# Mutating a minibinder against fluoroacetyl-CoA thioesterase

The surface covered by this 68-residue minibinder had two parts: an exposed β-strand edge and a neighbouring helix with its nearby loops. Both belonged to a fluoroacetyl-CoA thioesterase from Bacteroidota. All structures and binding effects described here were predicted by a model, and none was measured in an experiment.

Target sequence: MDIIHVPALPLNFEQKKIILAEDTASHYGSGLLEVFATPAMIAFMEKTCYEGIAHYLAPGYSSVGTKVHVEHLRAIRVGVKIHCEARLNTIDGKKLFFEVRVFDHQGVIGQGTHTRYIIDIEKFMLKL

Starting binder: DDGYRVEYRFDEKDKTWIFYGRKGDYLIIVRMYLPNGSPTMEAYAEYGFNYKFFKLIERIFLEIIASS

The predicted pose of the binder on its target:
């Protein structure tokens, strides 16, 4: 039995959220500004990929993030609604290669790539 | 204190700050640079990412560039 079953590539996932005070640079300690923090943007991108691909994995399997390479292109404030779009382009063994983009109604806020690795949950937890 | 040990260096060849975060056997490597004035983060981890570490790394990076 295959550990992942995807009918066709590319496969697209999308999530939406509103930027909260906890998502800001000042809250993350990464700056003094009340703007969307880069780590929070990356977390949103990772969540979109993780939850999207989870539906395609065999029981007992999950994925962990192993690489991100992203640019944070535009500052935005608390209260703005944002969208993340994740596109799974390639599956190479247990590696999952995503392109990710976060945007609002005015355009791209951040973009880049994300790599995930499929794990057997029981075996992975034993190694920790 | 979240128990992470952080070391960092500047790679002159690539004009890139490289951060190493360790907690036990857990290692995460983060590269931070500004290719067009926009922050770019590249991160690698064997056992998934820790967002407290990302928060710490970005704070350190911003302090470094603010002091230059």

The binder's fourth strand paired with the target's edge through backbone hydrogen bonds to Thr66, Val68, Val70 and His72, while the binder's helix lay against the region around target Pro39. Each step mutated the parent, meaning the best binder design up to that point.

## Around the paired strands and the helix face

The first step, Y33K, replaced a tyrosine on the binder's third strand that hydrogen-bonded to target His69. The variant was a poorer predicted binder and was set aside. The model could not place it reliably on the target. One possibility is that the aromatic ring supported the binder's own sheet better than a flexible lysine did.

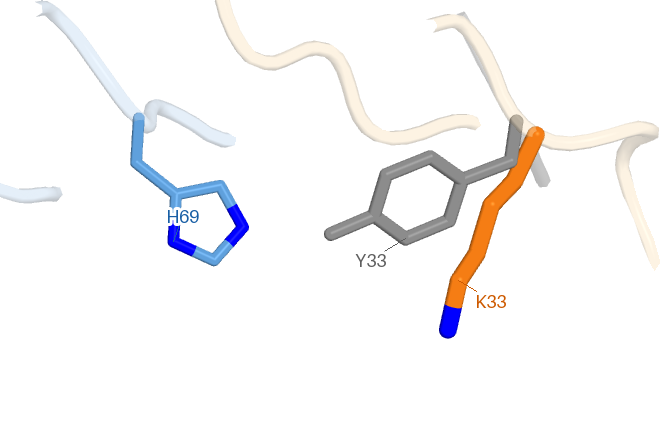
Y33K laid onto the parent's pose near target His69, with the old side chain in gray, the new one in orange and target residues in blue. Dashes in these pictures mark polar contacts in a single prediction; some don't hold up in repeat predictions, and the text doesn't count them.

A45N put asparagine on the binder's fourth strand, where alanine shared a backbone hydrogen bond with target Thr66. This mutation was predicted to be deleterious and was dropped. No dependable binding geometry emerged. Asparagine generally has a low preference for β-strands, which may have unsettled the pairing.

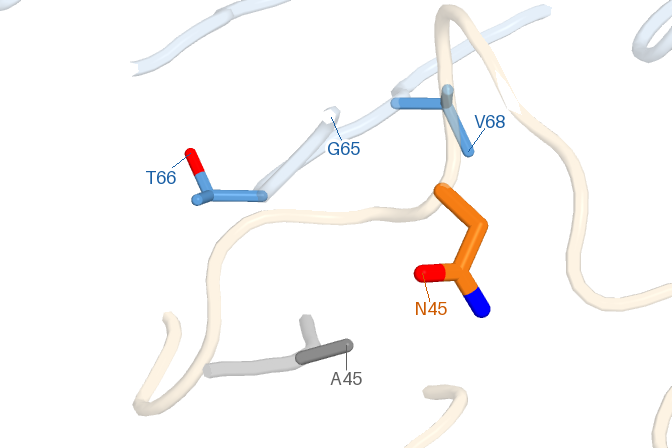
A45N overlaid on the parent's pose beside target Gly65, Thr66 and Val68.

Y51I and R59L changed the binder's helix together. Its Tyr51 had rested on the target's Ile42, Ala43 and Glu46, hydrogen-bonding to the glutamate, and its Arg59 had touched target Gly29. The pair was expected to reduce affinity, so the parent stayed. The variant's placement was uncertain. Isoleucine lacks tyrosine's reach and hydroxyl, but either mutation could have been responsible.

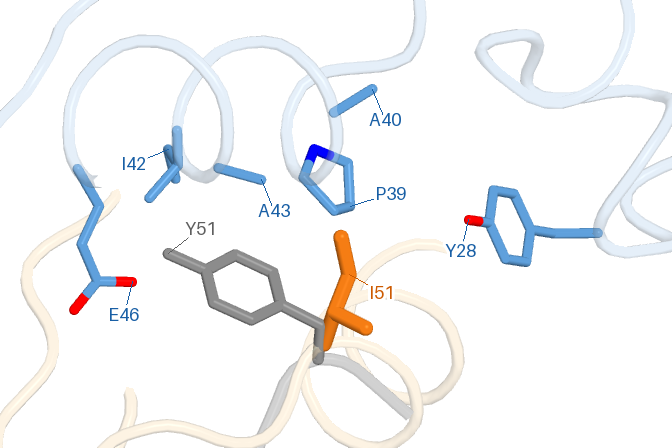
Y51I among target Tyr28, Pro39, Ile42, Ala43 and Glu46.

A45T returned to the binder alanine paired with target Thr66. The model made this variant far more likely to bind, and it became the parent. The backbone bond persisted. Elsewhere, binder Phe49 reached target Glu46 and binder Tyr51 bonded to the backbone of target Ala43, while binder Tyr33 lost its bond to target His69. Threonine is similar to asparagine in size but branches at its β-carbon, a shape that favors strands and probably steadied the pairing.

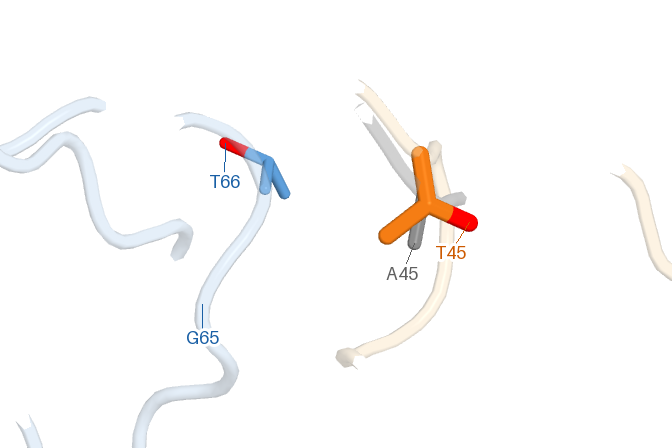
A45T next to target Gly65 and Thr66.

## The helix flank and the sheet's side chains

K55F exchanged a lysine in the binder's helix, which lay against target Tyr28, for phenylalanine. The change was predicted to be neutral and was not adopted at this step. The ring touched target Tyr28 and Pro39, and binder Arg59 met target Ser30, but binder Tyr51 lost its bond to the backbone of target Ala43. Gains and losses may have cancelled.

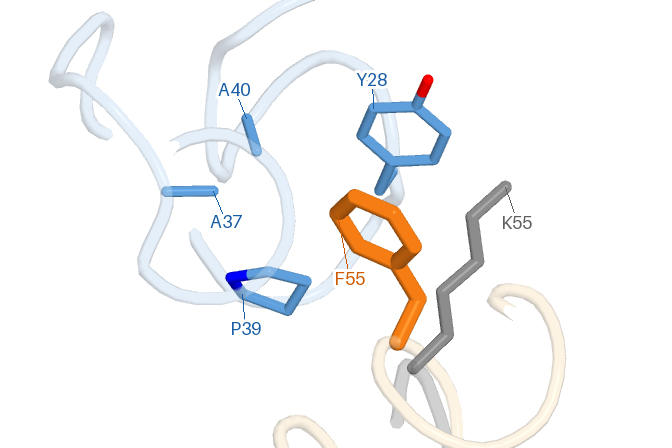
K55F with target Tyr28, Ala37, Pro39 and Ala40.

On the binder's fourth strand, E42Y replaced a glutamate that leaned on target His69. The result was a much poorer predicted binder, which was discarded. It had no well-defined position on the target. The glutamate had formed a salt bridge with target Lys67 in the starting design, so an acid may have suited this neighbourhood better than a bulky, neutral ring.

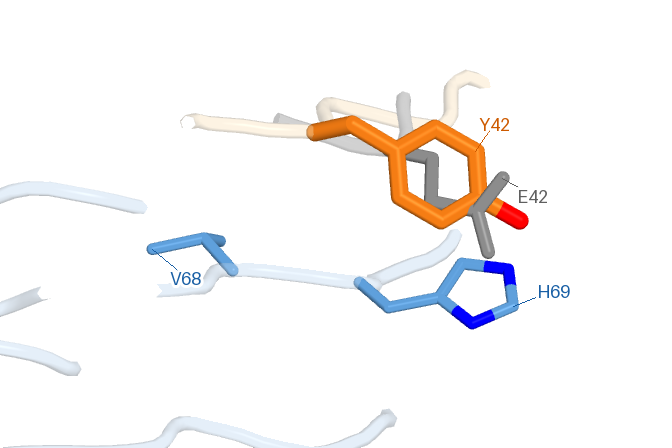
E42Y opposite target Val68 and His69.

The next step combined P35K with K55F. Binder Pro35, on the third strand, had no consistent target contact, and binder Lys55 lay against target Tyr28. Together the mutations were expected to enhance affinity, and both were carried forward. Binder Lys35 formed a salt bridge with target Glu71, and binder Phe55 spanned target Tyr28 and Pro39. Binder Tyr33 regained its bond to target His69, while the contacts that binder Phe49 and Tyr51 had gained with A45T disappeared. Because K55F alone had been neutral in the same parent, the new charge pair was the likelier cause, though the mutations may have cooperated.

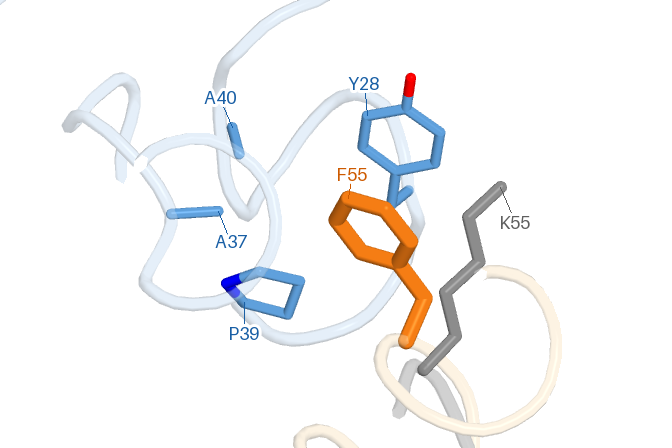
K55F, made alongside P35K, near target Tyr28, Ala37, Pro39 and Ala40.

## The loop and the seam between strand and helix

Y47A and G48T altered the loop after the binder's fourth strand. There Tyr47 grazed target Phe124, and Gly48 made a backbone hydrogen bond with target Gly65. The combination was predicted to be strongly deleterious and was rejected. The model found no convincing complex. Glycine can adopt backbone angles that threonine resists, so the loop may have been strained, although removal of the tyrosine could also have mattered.

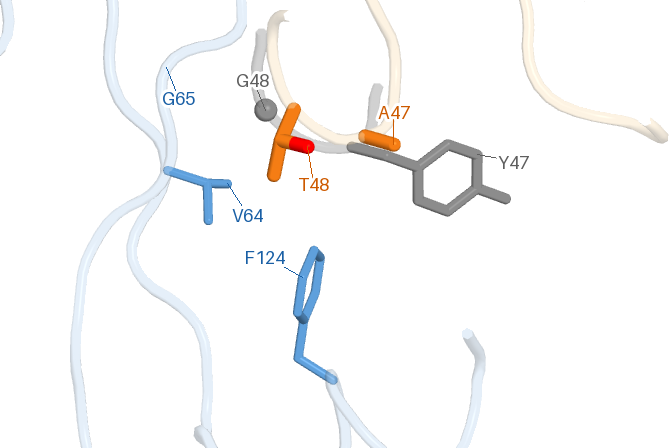
Y47A and G48T beside target Val64, Gly65 and Phe124.

A43Q and T45K placed long polar side chains where the binder's backbone paired with target Val68 and Thr66, respectively. By the model, this variant was far less likely to bind, and the parent was retained. Its contacts could not be assigned with confidence. Crowding by glutamine and loss of threonine's branching were both plausible causes.

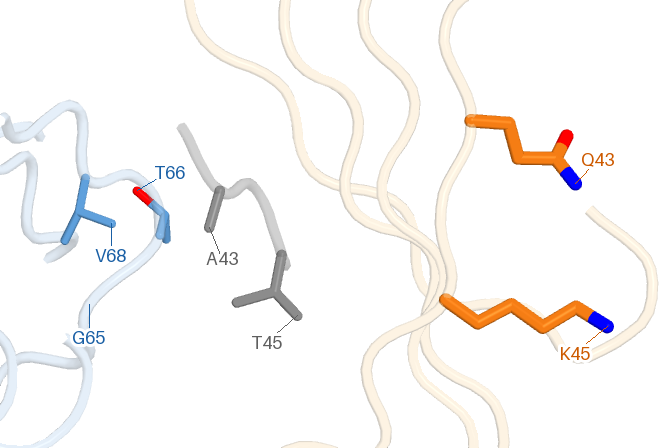
A43Q and T45K superimposed on the parent's pose by target Gly65, Thr66 and Val68.

Y51M changed only the binder tyrosine that covered target Ile42, Ala43 and Glu46. Predicted affinity fell, and the mutation was not kept. Methionine touched target Pro39, Ile42 and Ala43 but neither contacted nor bonded to Glu46. Hydrophobic packing alone apparently could not replace a ring tipped with a hydrogen-bond donor.

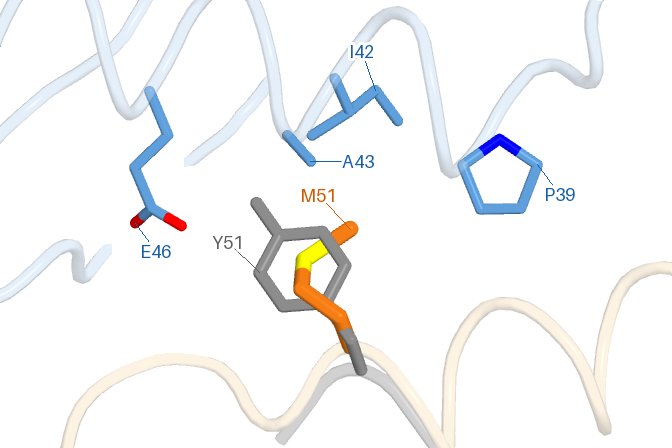
Y51M against target Pro39, Ile42, Ala43 and Glu46.

With A43L, leucine replaced the binder alanine whose backbone bonded to target Val68. This was expected to reduce affinity sharply, leaving the parent unchanged. No trustworthy arrangement of the two proteins was found. Both glutamine and leucine had now appeared in much poorer predicted binders, suggesting that this position lacked room, whatever the side chain's polarity.

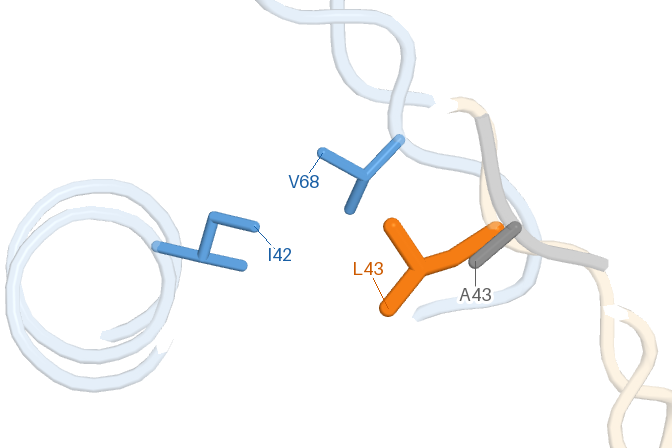
A43L near target Ile42 and Val68.

## The Pro39 patch and the strand alongside

F54V and F55K removed neighbouring rings from the binder's helix. Both had touched target Pro39, and the second also met target Tyr28. The double mutant was a far poorer predicted binder and went no further. Valine and lysine touched those same residues, so the contacts did not explain the drop. Since lysine and phenylalanine had earlier been comparable at binder position 55, suspicion fell on valine, which is small and poorly suited to helices, but it was not tested alone.

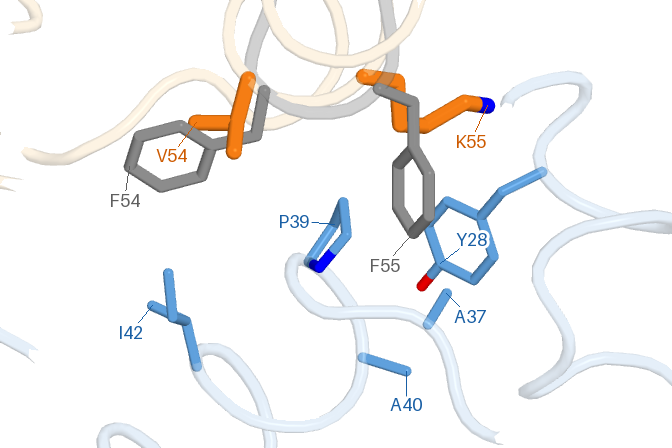
F54V and F55K with target Tyr28, Ala37, Pro39, Ala40 and Ile42.

Y44F took the hydroxyl off a binder tyrosine lying along target Lys67. Predicted binding was essentially unchanged, and the parent kept its tyrosine. Phenylalanine made the same contact, implying that the hydroxyl contributed little here.

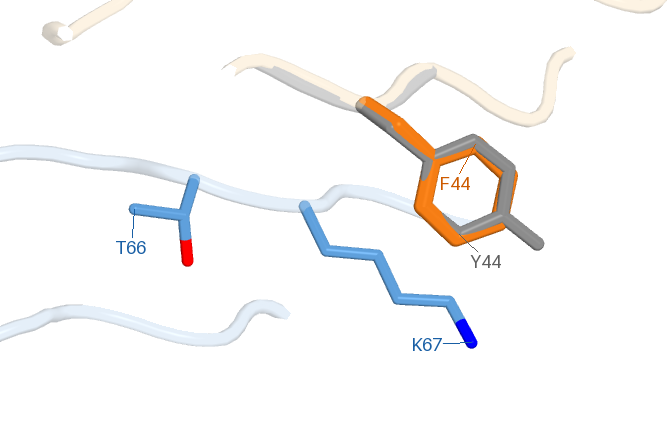
Y44F beside target Thr66 and Lys67.

M41Q swapped a fourth-strand methionine of the binder, which touched target Ile42 and paired with the backbone of target Val70. The model rated the mutation neutral, and methionine stayed. Glutamine preserved both interactions, perhaps because its similar length and flexibility mattered more than its polar tip.

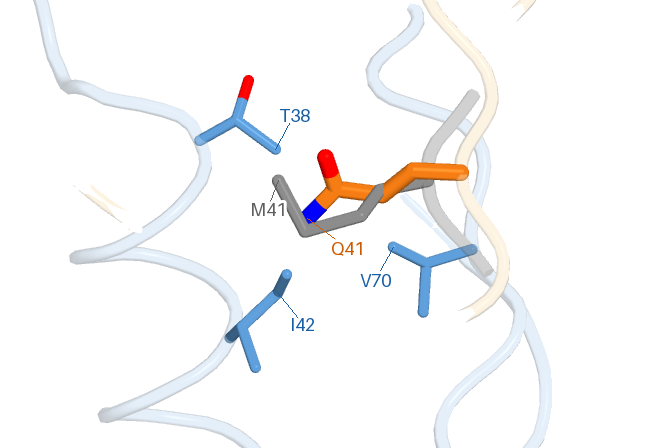
M41Q among target Thr38, Ile42 and Val70.

Y51K brought a positive charge to the binder position that sat on target Ile42 and Ala43 and bonded to target Glu46. The variant was less likely to bind, according to the model, and was passed over. Lysine touched only target Ala43 and formed no salt bridge with the glutamate. As with isoleucine and methionine, the likely shortfall was the loss of a broad ring holding a hydroxyl in place.

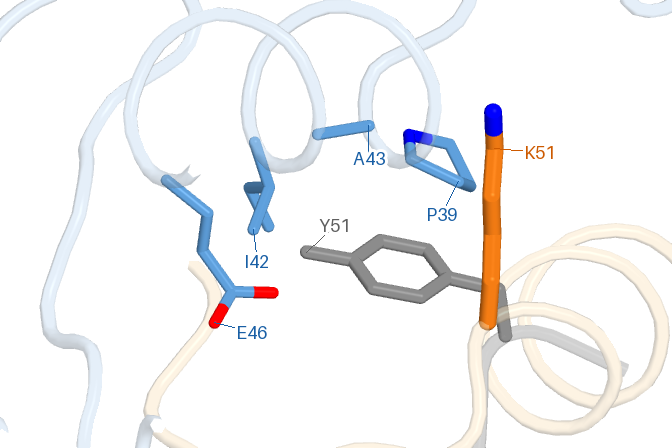
Y51K facing target Pro39, Ile42, Ala43 and Glu46.

F54L substituted leucine for a binder phenylalanine resting on target Pro39. It was predicted to be beneficial and entered the parent. Leucine touched the same proline, so the contacts offered no clear reason. It favors helices more than phenylalanine or valine does and reaches farther than valine, which may have given a better fit.

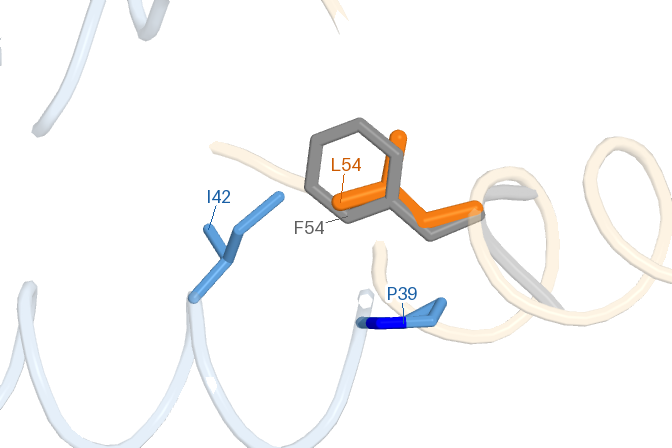
F54L next to target Pro39 and Ile42.

T40V replaced a hydroxyl with a methyl group on the binder's fourth strand, where threonine touched target Glu71. This gave a better predicted binder, and the mutation was kept. Valine contacted both His69 and Glu71 of the target, probably adding nonpolar packing while preserving β-branching. Binder Tyr33 again lost its bond to target His69, suggesting that this bond was dispensable.

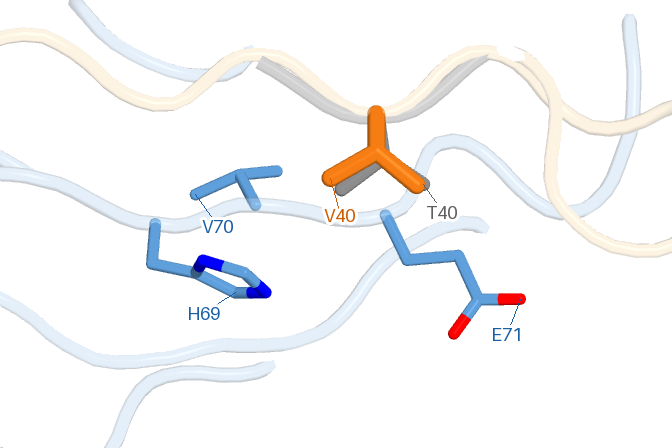
T40V across from target His69, Val70 and Glu71.

## The interface as a whole

The best design carried P35K, T40V, A45T, F54L and K55F. It was a far better predicted binder than the starting design, and its interface was modelled with confidence.

Final binder: DDGYRVEYRFDEKDKTWIFYGRKGDYLIIVRMYLKNGSPVMEAYTEYGFNYKFLFLIERIFLEIIASS

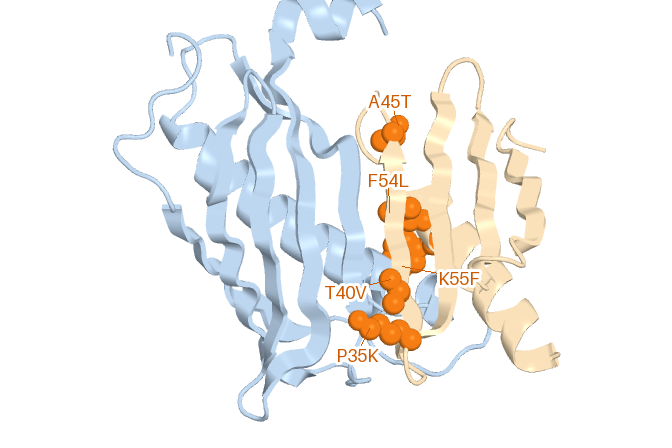
The final complex, with the target in pale blue, the binder in pale orange and the side chains that differ from the start as orange spheres.

The predictions favored a binder strand that paired with the target's edge from Thr66 to His72. On that binder strand, they preferred β-branched residues at positions 40 and 45, a small alanine at 43 and glutamate over tyrosine at 42, while tolerating glutamine at 41 and phenylalanine at 44. A lysine at binder position 35 appeared to complement target Glu71.

Against the target's helix, the model favored binder Tyr51, which combined packing with a hydrogen bond to target Glu46, and binder Leu54 on target Pro39. Binder Phe55 shared that patch without a clear benefit of its own. Binder Phe49 and Glu58 also carried contacts, to the target's strand edge and Thr38 respectively, but were never varied. Within the binder, the predictions argued against bulk at 43, asparagine at 45, lysine at 33, replacing Tyr51, and making Y47A with G48T or F54V with F55K.